Researcher: A tryptophan on a helix stands out in the binding site of this target, a bacterial DUF6876 domain-containing protein. The target sequence is: MIDKIKLQAELKHFTGSEQIFYNPLFPKFRYTEGIKFLAQETHCYWLLDFIFINQHCEEIRNTPFQVWKLKVAQDHTATLSVEDGNCNEVKLFKIDYTDFPLEQFDLWFIEGTLILPSEY

The starting binder is a nanobody, numbered sequentially along its chain rather than by an antibody scheme: ELQLVESGGGLVQAGGSLTVSCAASGDIFSILLMGWSRQAPGKERELVAEIISSGSTYYADTVKGRFTISRDNAKNTLYLQMNSLKPEDTAMYYCAAIYLSSSGEGYFHWGQGTQVTVSG

Predicted starting complex, target first:
């Protein structure tokens, strides 16, 4: 099982990225070393793909700085919202199940690249 | 509301083949992505394969070349053809979908799962 305290401590070490990755299903989008670590440790590649597929929505795609906020309830349901850089909600999504280990987590999507906020 | 019902699981010998399917029903406006994930006892769900509306596919490295995902859009049915099965493929297989309701609300839904057991 995932140690939340260890995970959070390790995530803080990602303050930039030397390597960039992509999913061949979404060849024009990228993600950083910190995002790859998160996805490997928490098995949350579904979350990356969720963010990438929703770039088809014009309102989301035309928001150049996106803040994606995951909130996980105790019953393992979740909401995922995307905001612009001024805290205006662009869209809200409902997730009926996730085993993501943290109750709240933010990811930033900036001009086609998904990053941890610490990597900005 | 979308419903996802998996079927086709069962017991199969190592080296054998099995097809699982997932029927989507309900108020279906737009399904952006469908996929298969699996969960072995005591482990988190891991992504197995995905297909988007354009027909593009993704496979986890552990199943690439052995598994084939496909979708029959007329029947709203997702398939996973599993060949060259190994004991390590034993898991509960879950169908998932990312879709939009007619009111524009976004959802991530899981089915109830179908058990695949590979012996030998």
């Amino acid at each position: 099982m995932i140690d939340k305290i260890k995970l959070q401590a390790e995530l803080k070490h990602f303050t930039g990225s030397e390597q960039i990755f992509y999913n061949p299903l979404f060849p024009k989008f990228r993600y950083t070393e910190g995002i790859k670590f998160l996805a490997q440790e928490t098995h949350c590649y579904w979350l990356l793909d969720f963010i990438f597929i929703n770039q088809h929505c014009e309102e989301i795609r035309n928001t150049p700085f996106q803040v994606w906020k995951l909130k996980v309830a105790q019953d393992h349901t979740a909401t995922l919202s995307v905001e612009d850089g001024n805290c205006n909600e662009v869209k809200l999504f409902k997730i009926d199940y996730t085993d993501f280990p943290l109750e709240q987590f933010d990811l930033w999507f900036i001009e086609g690249t998904l990053i941890l906020p610490s990597e900005y | 509301e979308l419903q996802l019902v998996e079927s086709g699981g069962g017991l199969v010998q190592a080296g054998g083949s099995l097809t699982v399917s997932c029927a989507a029903s309900g108020d279906i406006f737009s399904i952006l992505l469908m996929g298969w994930s699996r969960q072995a006892p005591g482990k988190e769900r891991e992504l197995v394969a995905e297909i988007i509306s354009s027909g593009s596919t993704y496979y986890a490295d552990t199943v690439k070349g052995r598994f084939t995902i496909s979708r029959d859009n007329a029947k709203n049915t997702l398939y996973l053809q599993m060949n060259s099965l190994k004991p390590e493929d034993t898991a509960m297989y879950y169908c998932a979908a990312i879709y939009l309701s007619s009111s524009g609300e976004g959802y991530f839904h899981w089915g109830q799962g179908t058990q695949v057991t590979v012996s030998g």

Modeller: That tryptophan is the target's Trp46, which forms a hydrophobic patch with Phe50 and Ile95. Every structure we discuss, and every gain, loss or tie, is computed rather than measured.

Researcher: The binder's Leu33, in CDR1, only grazes the target's Phe26 and Asp49. What is the net effect of serine in place of Leu33?

Modeller: A large predicted loss in binding against the start, our running best. The mutant has no reliable docked position. Such light contacts don't explain that, though leucine may help support the binder's own loops.

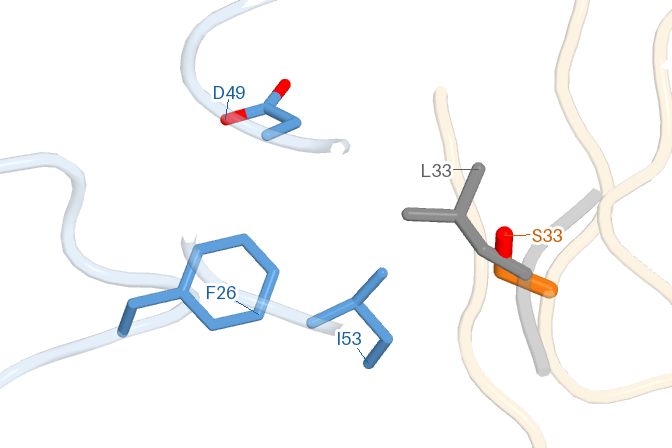
Serine in place of Leu33 is overlaid on the earlier pose, with the old side chain gray, the new one orange and the target's Phe26, Asp49 and Ile53 blue. These views use one predicted model apiece and draw its polar contacts as dashes; the text counts only contacts that most of the models share.

Researcher: Take leucine in place of Glu50 with valine in place of Leu100. The binder's Glu50, in CDR2, rests against the target's like-charged Asp49, while Leu100, in CDR3, makes no steady contact. Should I worry about binding?

Modeller: Yes, it is predicted to worsen greatly. No dependable complex emerges, and this pair alone cannot tell us which replacement is responsible.

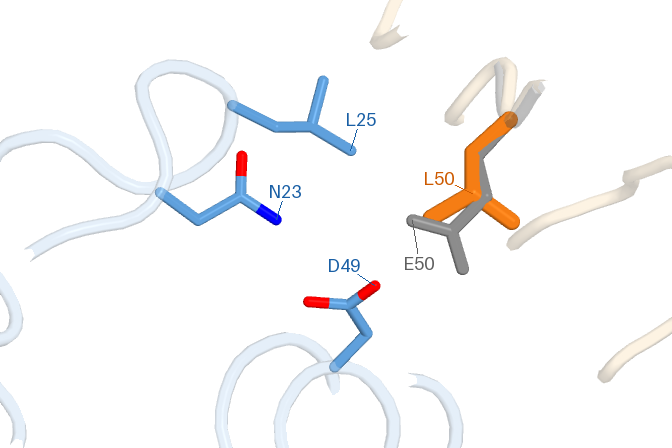
Leucine in place of Glu50 is overlaid on the earlier pose beside the target's Asn23, Leu25 and Asp49.

Researcher: The binder's Leu32, in CDR1, lies against the target's helical Ile53 and His56. Where does a mutant with tyrosine in place of Leu32 stand?

Modeller: Behind the running best in predicted binding, and its placement is uncertain. A long, rigid ring may fit that helix surface less easily than leucine does.

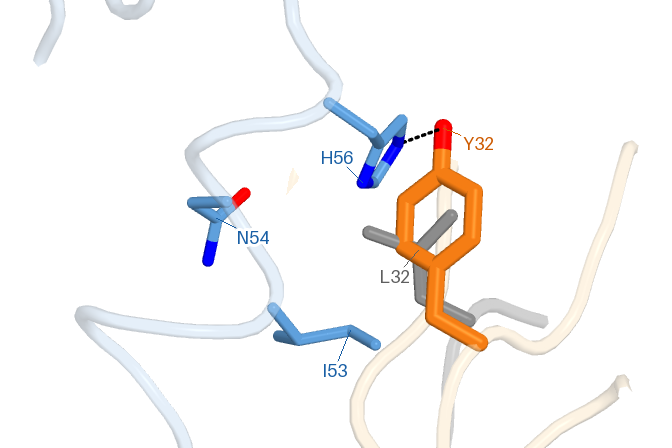
Tyrosine in place of Leu32 appears with the target's Ile53, Asn54 and His56.

Researcher: Return to the glutamate beside the target's Asp49. How does leucine in place of Glu50, on its own, alter the interaction?

Modeller: The modelled interaction is greatly diminished, with no trustworthy pose, so this replacement does harm without the valine. Removing a like-charge pairing sounds helpful, but leucine could shield the target's aspartate from water while offering it no polar partner.

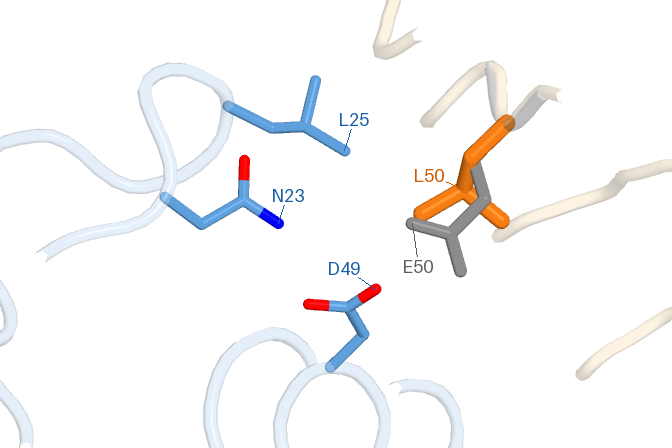
Leucine in place of Glu50, as a single replacement, is overlaid on the earlier pose near the target's Asn23, Leu25 and Asp49.

Researcher: The binder's Thr57, in CDR2, brushes Leu25 on a target loop. Does tyrosine in place of Thr57 make a better or a worse binder?

Modeller: A worse one, by prediction. It cannot be placed with confidence, so there is no sign that the extra bulk turns a glancing contact into useful packing.

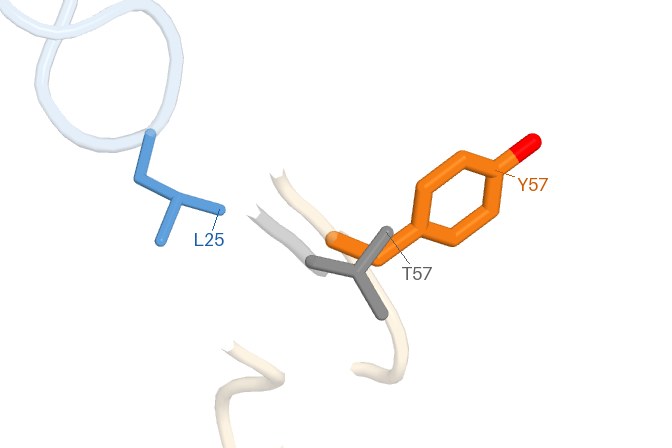
Tyrosine in place of Thr57 is shown with the target's Leu25.

Researcher: The binder's Ile52, in CDR2, packs against the target's Leu25, and its His109, in CDR3, against Asp96. What is the net effect of tryptophan in place of Ile52 plus arginine in place of His109?

Modeller: A large computed loss in binding, with no clear arrangement of the two proteins. Tryptophan may crowd the target loop, but either replacement could be at fault.

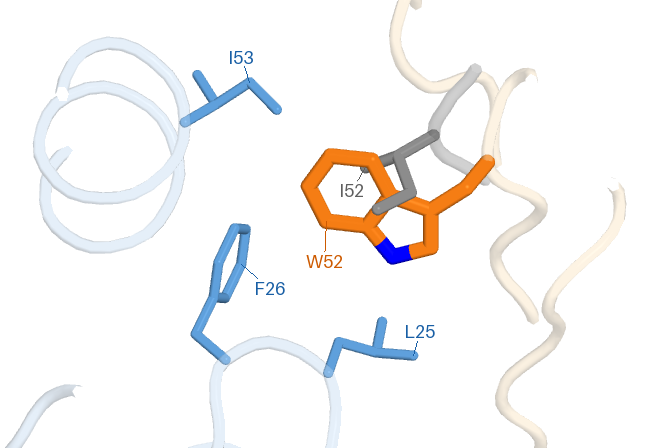
Tryptophan in place of Ile52 appears with the target's Leu25, Phe26 and Ile53.

Researcher: Consider glutamine in place of Leu32 with valine in place of Ile98. The leucine meets the target's Ile53 and His56, and the isoleucine, in CDR3, meets Phe50 and Ile53. Is there cause for concern?

Modeller: Yes, binding is expected to weaken, and the docking becomes doubtful. One replacement adds polarity and the other shortens a side chain, so both could reduce hydrophobic cover over the target's Ile53. Their shares can't be separated.

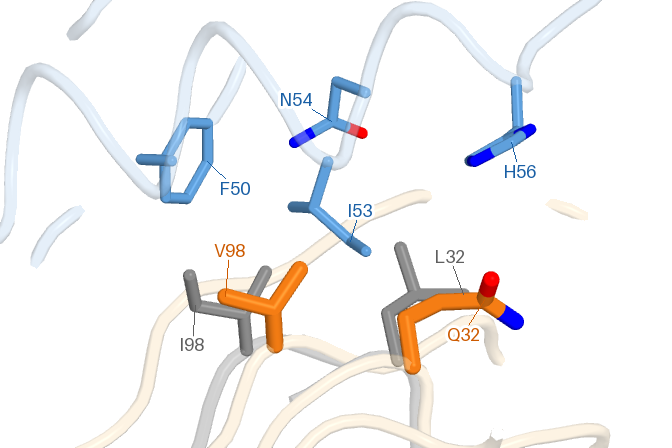
Valine in place of Ile98 and glutamine in place of Leu32 are drawn with the target's Phe50, Ile53, Asn54 and His56.

Researcher: The binder's Tyr107, in CDR3, lies against the target's Lys94, and its Leu33 skims Phe26 and Asp49. Where does alanine in place of Leu33, with phenylalanine in place of Tyr107, leave us?

Modeller: Far behind the running best in the predictions, without a credible pose. The earlier serine result makes shrinking position 33 a suspect, but it doesn't clear the loss of tyrosine's hydroxyl.

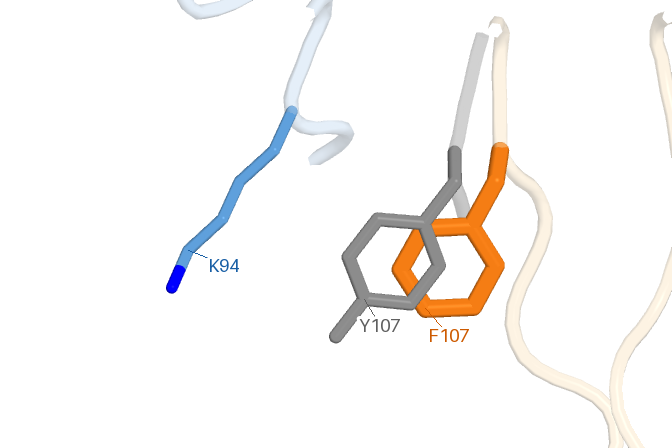
Phenylalanine in place of Tyr107 is shown with the target's Lys94.

Researcher: The binder's Tyr58, in CDR2, rests on the target's Leu25. How does phenylalanine in place of Tyr58 alter the interaction?

Modeller: It leaves the predicted interaction about the same, and the start remains the running best. Phenylalanine still rests on Leu25, which suggests the hydroxyl contributes little.

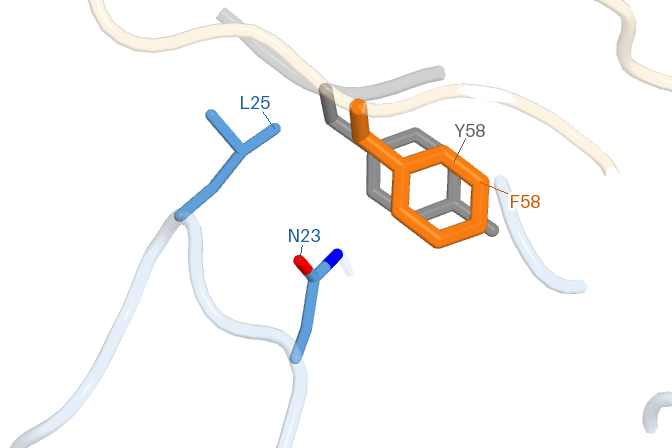
Phenylalanine in place of Tyr58 appears with the target's Asn23 and Leu25.

Researcher: Back to the tyrosine against the target's Lys94. Is the binder better or worse with valine in place of Tyr107?

Modeller: Worse, as modelled. Valine only brushes the target's Phe50 and Lys94. Next door, the binder's Phe108 loses its backbone hydrogen bonds to Lys94 and Asp96, and His109 comes away from Asp96. The ring probably helps hold this stretch of CDR3 along the target's strand.

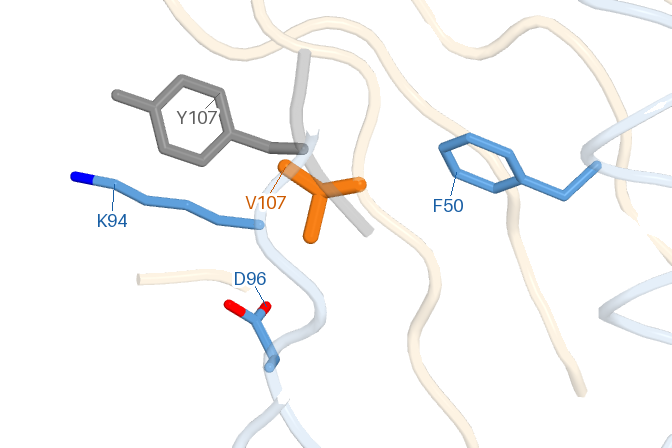
Valine in place of Tyr107 is drawn with the target's Phe50, Lys94 and Asp96.

Researcher: Besides making those backbone bonds, the binder's Phe108 sits against the target's Trp46, Phe50 and Ile95. What is the net effect of leucine in place of Phe108?

Modeller: A large predicted gain in binding, and this mutant becomes the running best. Leucine touches the same residues and keeps the backbone bonds, so the contacts alone don't explain it. A smaller, more flexible side chain may settle into the patch with less strain.

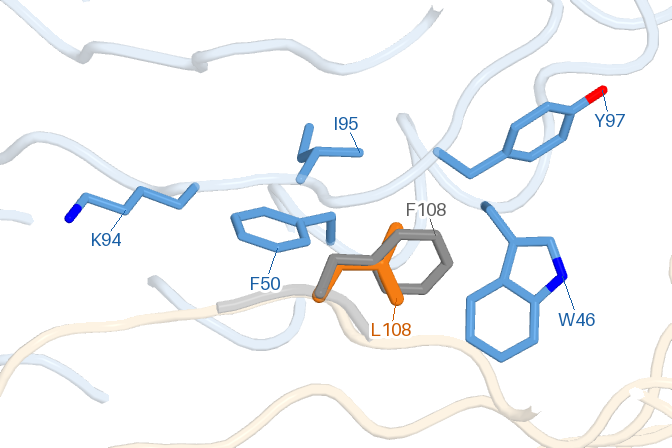
Leucine in place of Phe108 appears with the target's Trp46, Phe50, Lys94, Ile95 and Tyr97.

Researcher: With Leu108 carried forward, take arginine in place of Tyr107, again the ring on the target's Lys94. Should that worry me?

Modeller: Yes, binding is predicted to fall sharply. Arginine makes only faint contact with the target's Phe50 and Lys94, and the binder shifts. Its framework Glu44 loses packing against the target's Asp99, Arg45 loses a backbone hydrogen bond to that residue, and Glu50 leaves Asp49. As with valine, losing the ring probably matters, and a positive charge beside lysine may add repulsion.

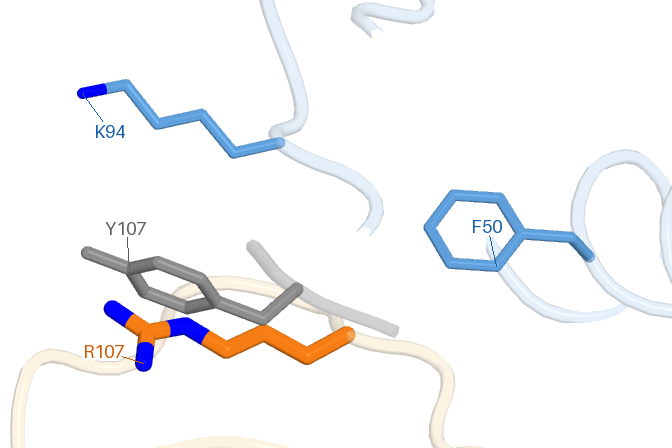
Arginine in place of Tyr107 is shown with the target's Phe50 and Lys94.

Researcher: The binder's Leu108 now occupies the patch of Trp46, Phe50 and Ile95 on the target. Where does tyrosine in place of Leu108 stand?

Modeller: Far behind the running best in computed binding, with no convincing pose. Phenylalanine also trails leucine, so space may be tight for a ring, and tyrosine brings a hydroxyl that is costly to bury.

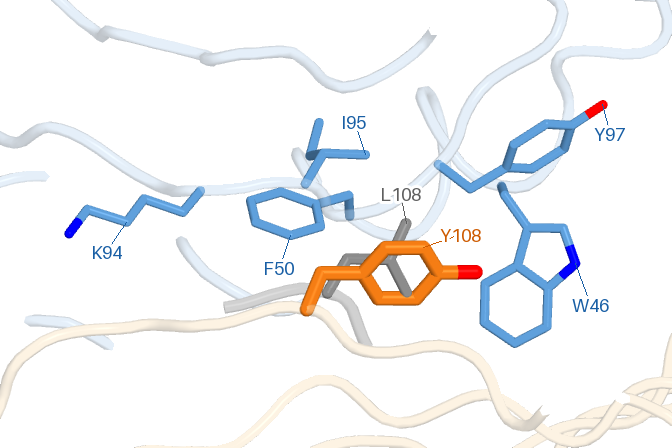
Tyrosine in place of Leu108 is overlaid on the earlier pose among the target's Trp46, Phe50, Lys94, Ile95 and Tyr97.

Researcher: The binder's Ile98 spans the target's Phe50 and Ile53. How does tryptophan in place of Ile98 alter the interaction?

Modeller: The predicted interaction is much diminished. Tryptophan keeps Phe50 and reaches Trp46 but gives up Ile53, while the binder's Gly106 loses its backbone hydrogen bond with the target's Lys94. The bulky ring seems to disturb how CDR3 meets the strand.

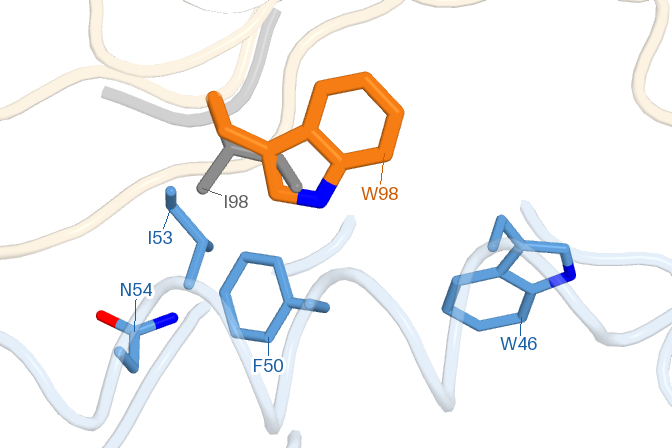
Tryptophan in place of Ile98 appears with the target's Trp46, Phe50, Ile53 and Asn54.

Researcher: The binder's Ser56, in CDR2, scarcely reaches the target's Leu25. Does arginine in place of Ser56 give a better or a worse binder?

Modeller: A worse one, in the prediction. Arginine forms a hydrogen bond to the backbone of the target's Pro24, but the binder's His109 stops packing against Asp96. A new bond at the edge may not repay a disturbance elsewhere.

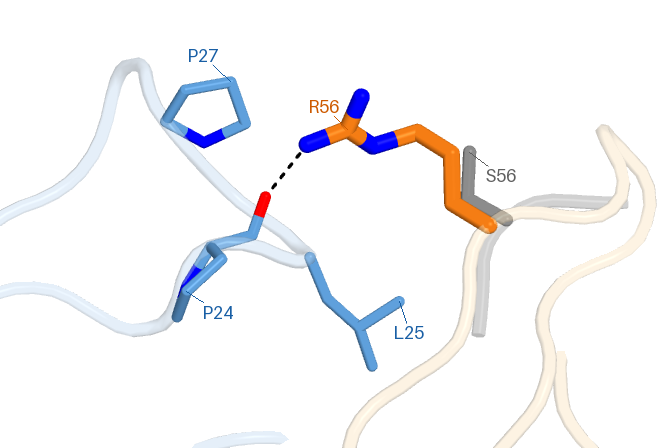
Arginine in place of Ser56 is drawn with the target's Pro24, Leu25 and Pro27.

Researcher: In the running best, Tyr58 contacts the target's Asn23 and Leu25, and His109 both touches and hydrogen-bonds to the target's Asp96. What is the net effect of serine in place of Tyr58 with lysine in place of His109?

Modeller: A predicted gain in binding, so both join the running best. Serine still contacts Leu25, while lysine only grazes Asp96. These thinner contacts don't explain the gain. A positive charge near the aspartate may help, but neither replacement can be credited alone.

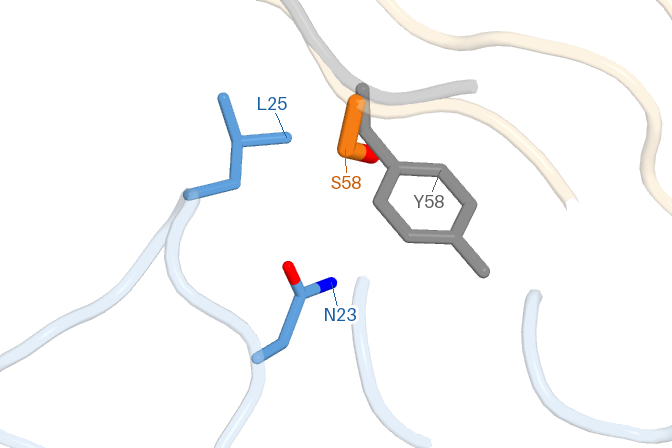
Serine in place of Tyr58 appears with the target's Asn23 and Leu25.

Researcher: The binder's Leu100 now lightly touches Lys91 on a target strand. Should I be concerned about glutamate in place of Leu100?

Modeller: No, it is expected to enhance binding, and it is carried forward. Glutamate forms a salt bridge with the target's Lys91 and a hydrogen bond to His56. It probably suits a polar, positively charged spot where leucine has little to offer.

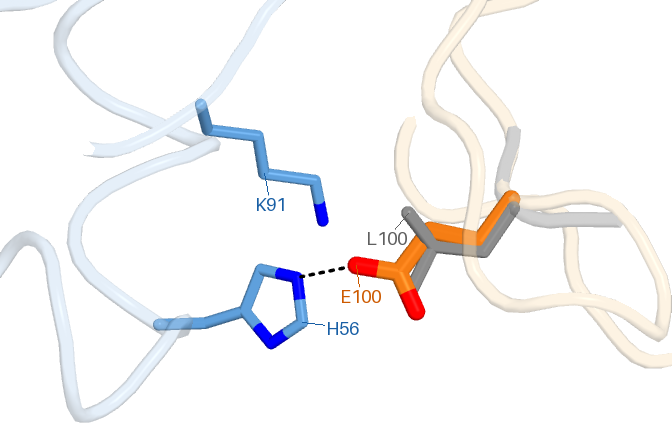
Glutamate in place of Leu100 is shown with the target's His56 and Lys91.

Researcher: Which design is best overall?

Modeller: The one combining Ser58, Glu100, Leu108 and Lys109. Its predicted binding is far better than the start's, and its interface is modelled with confidence. In this complex, Lys109 forms a salt bridge with the target's Asp96. The sequence is: ELQLVESGGGLVQAGGSLTVSCAASGDIFSILLMGWSRQAPGKERELVAEIISSGSTSYADTVKGRFTISRDNAKNTLYLQMNSLKPEDTAMYYCAAIYESSSGEGYLKWGQGTQVTVSG

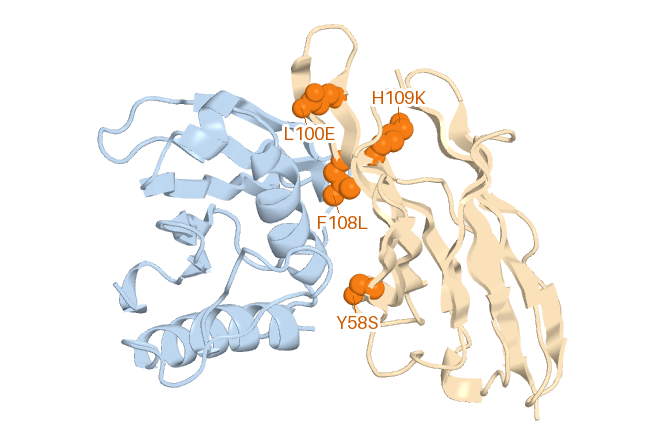
The whole complex shows the target in pale blue and the binder in pale orange, with side chains that differ from the start as orange spheres.

Researcher: So what does this target want from a binder?

Modeller: The predictions favor a CDR3 running along the target's strand and the adjoining loop, with backbone hydrogen bonds from Gly106 and Leu108 to the target's Lys94, and from Leu108 to Asp96. They favor leucine at binder position 108 for the Trp46 patch, tyrosine at 107 against Lys94, and isoleucine at 98 across Phe50 and Ile53. Around that core, glutamate at 100 complements Lys91, and lysine at 109 faces Asp96, though its benefit appears only alongside Ser58. The binder's framework Glu44, Arg45 and Trp110 also engage the target's loop from Asp96 to Asp99, but no mutant probes them.

Elsewhere on the binder, the predictions favor keeping Leu32, Leu33 and Glu50, despite the last one's like-charged neighbour, while position 58 needs no ring. They argue against rings at 32, 57, 98 and 108, arginine at 56, and valine or arginine at 107.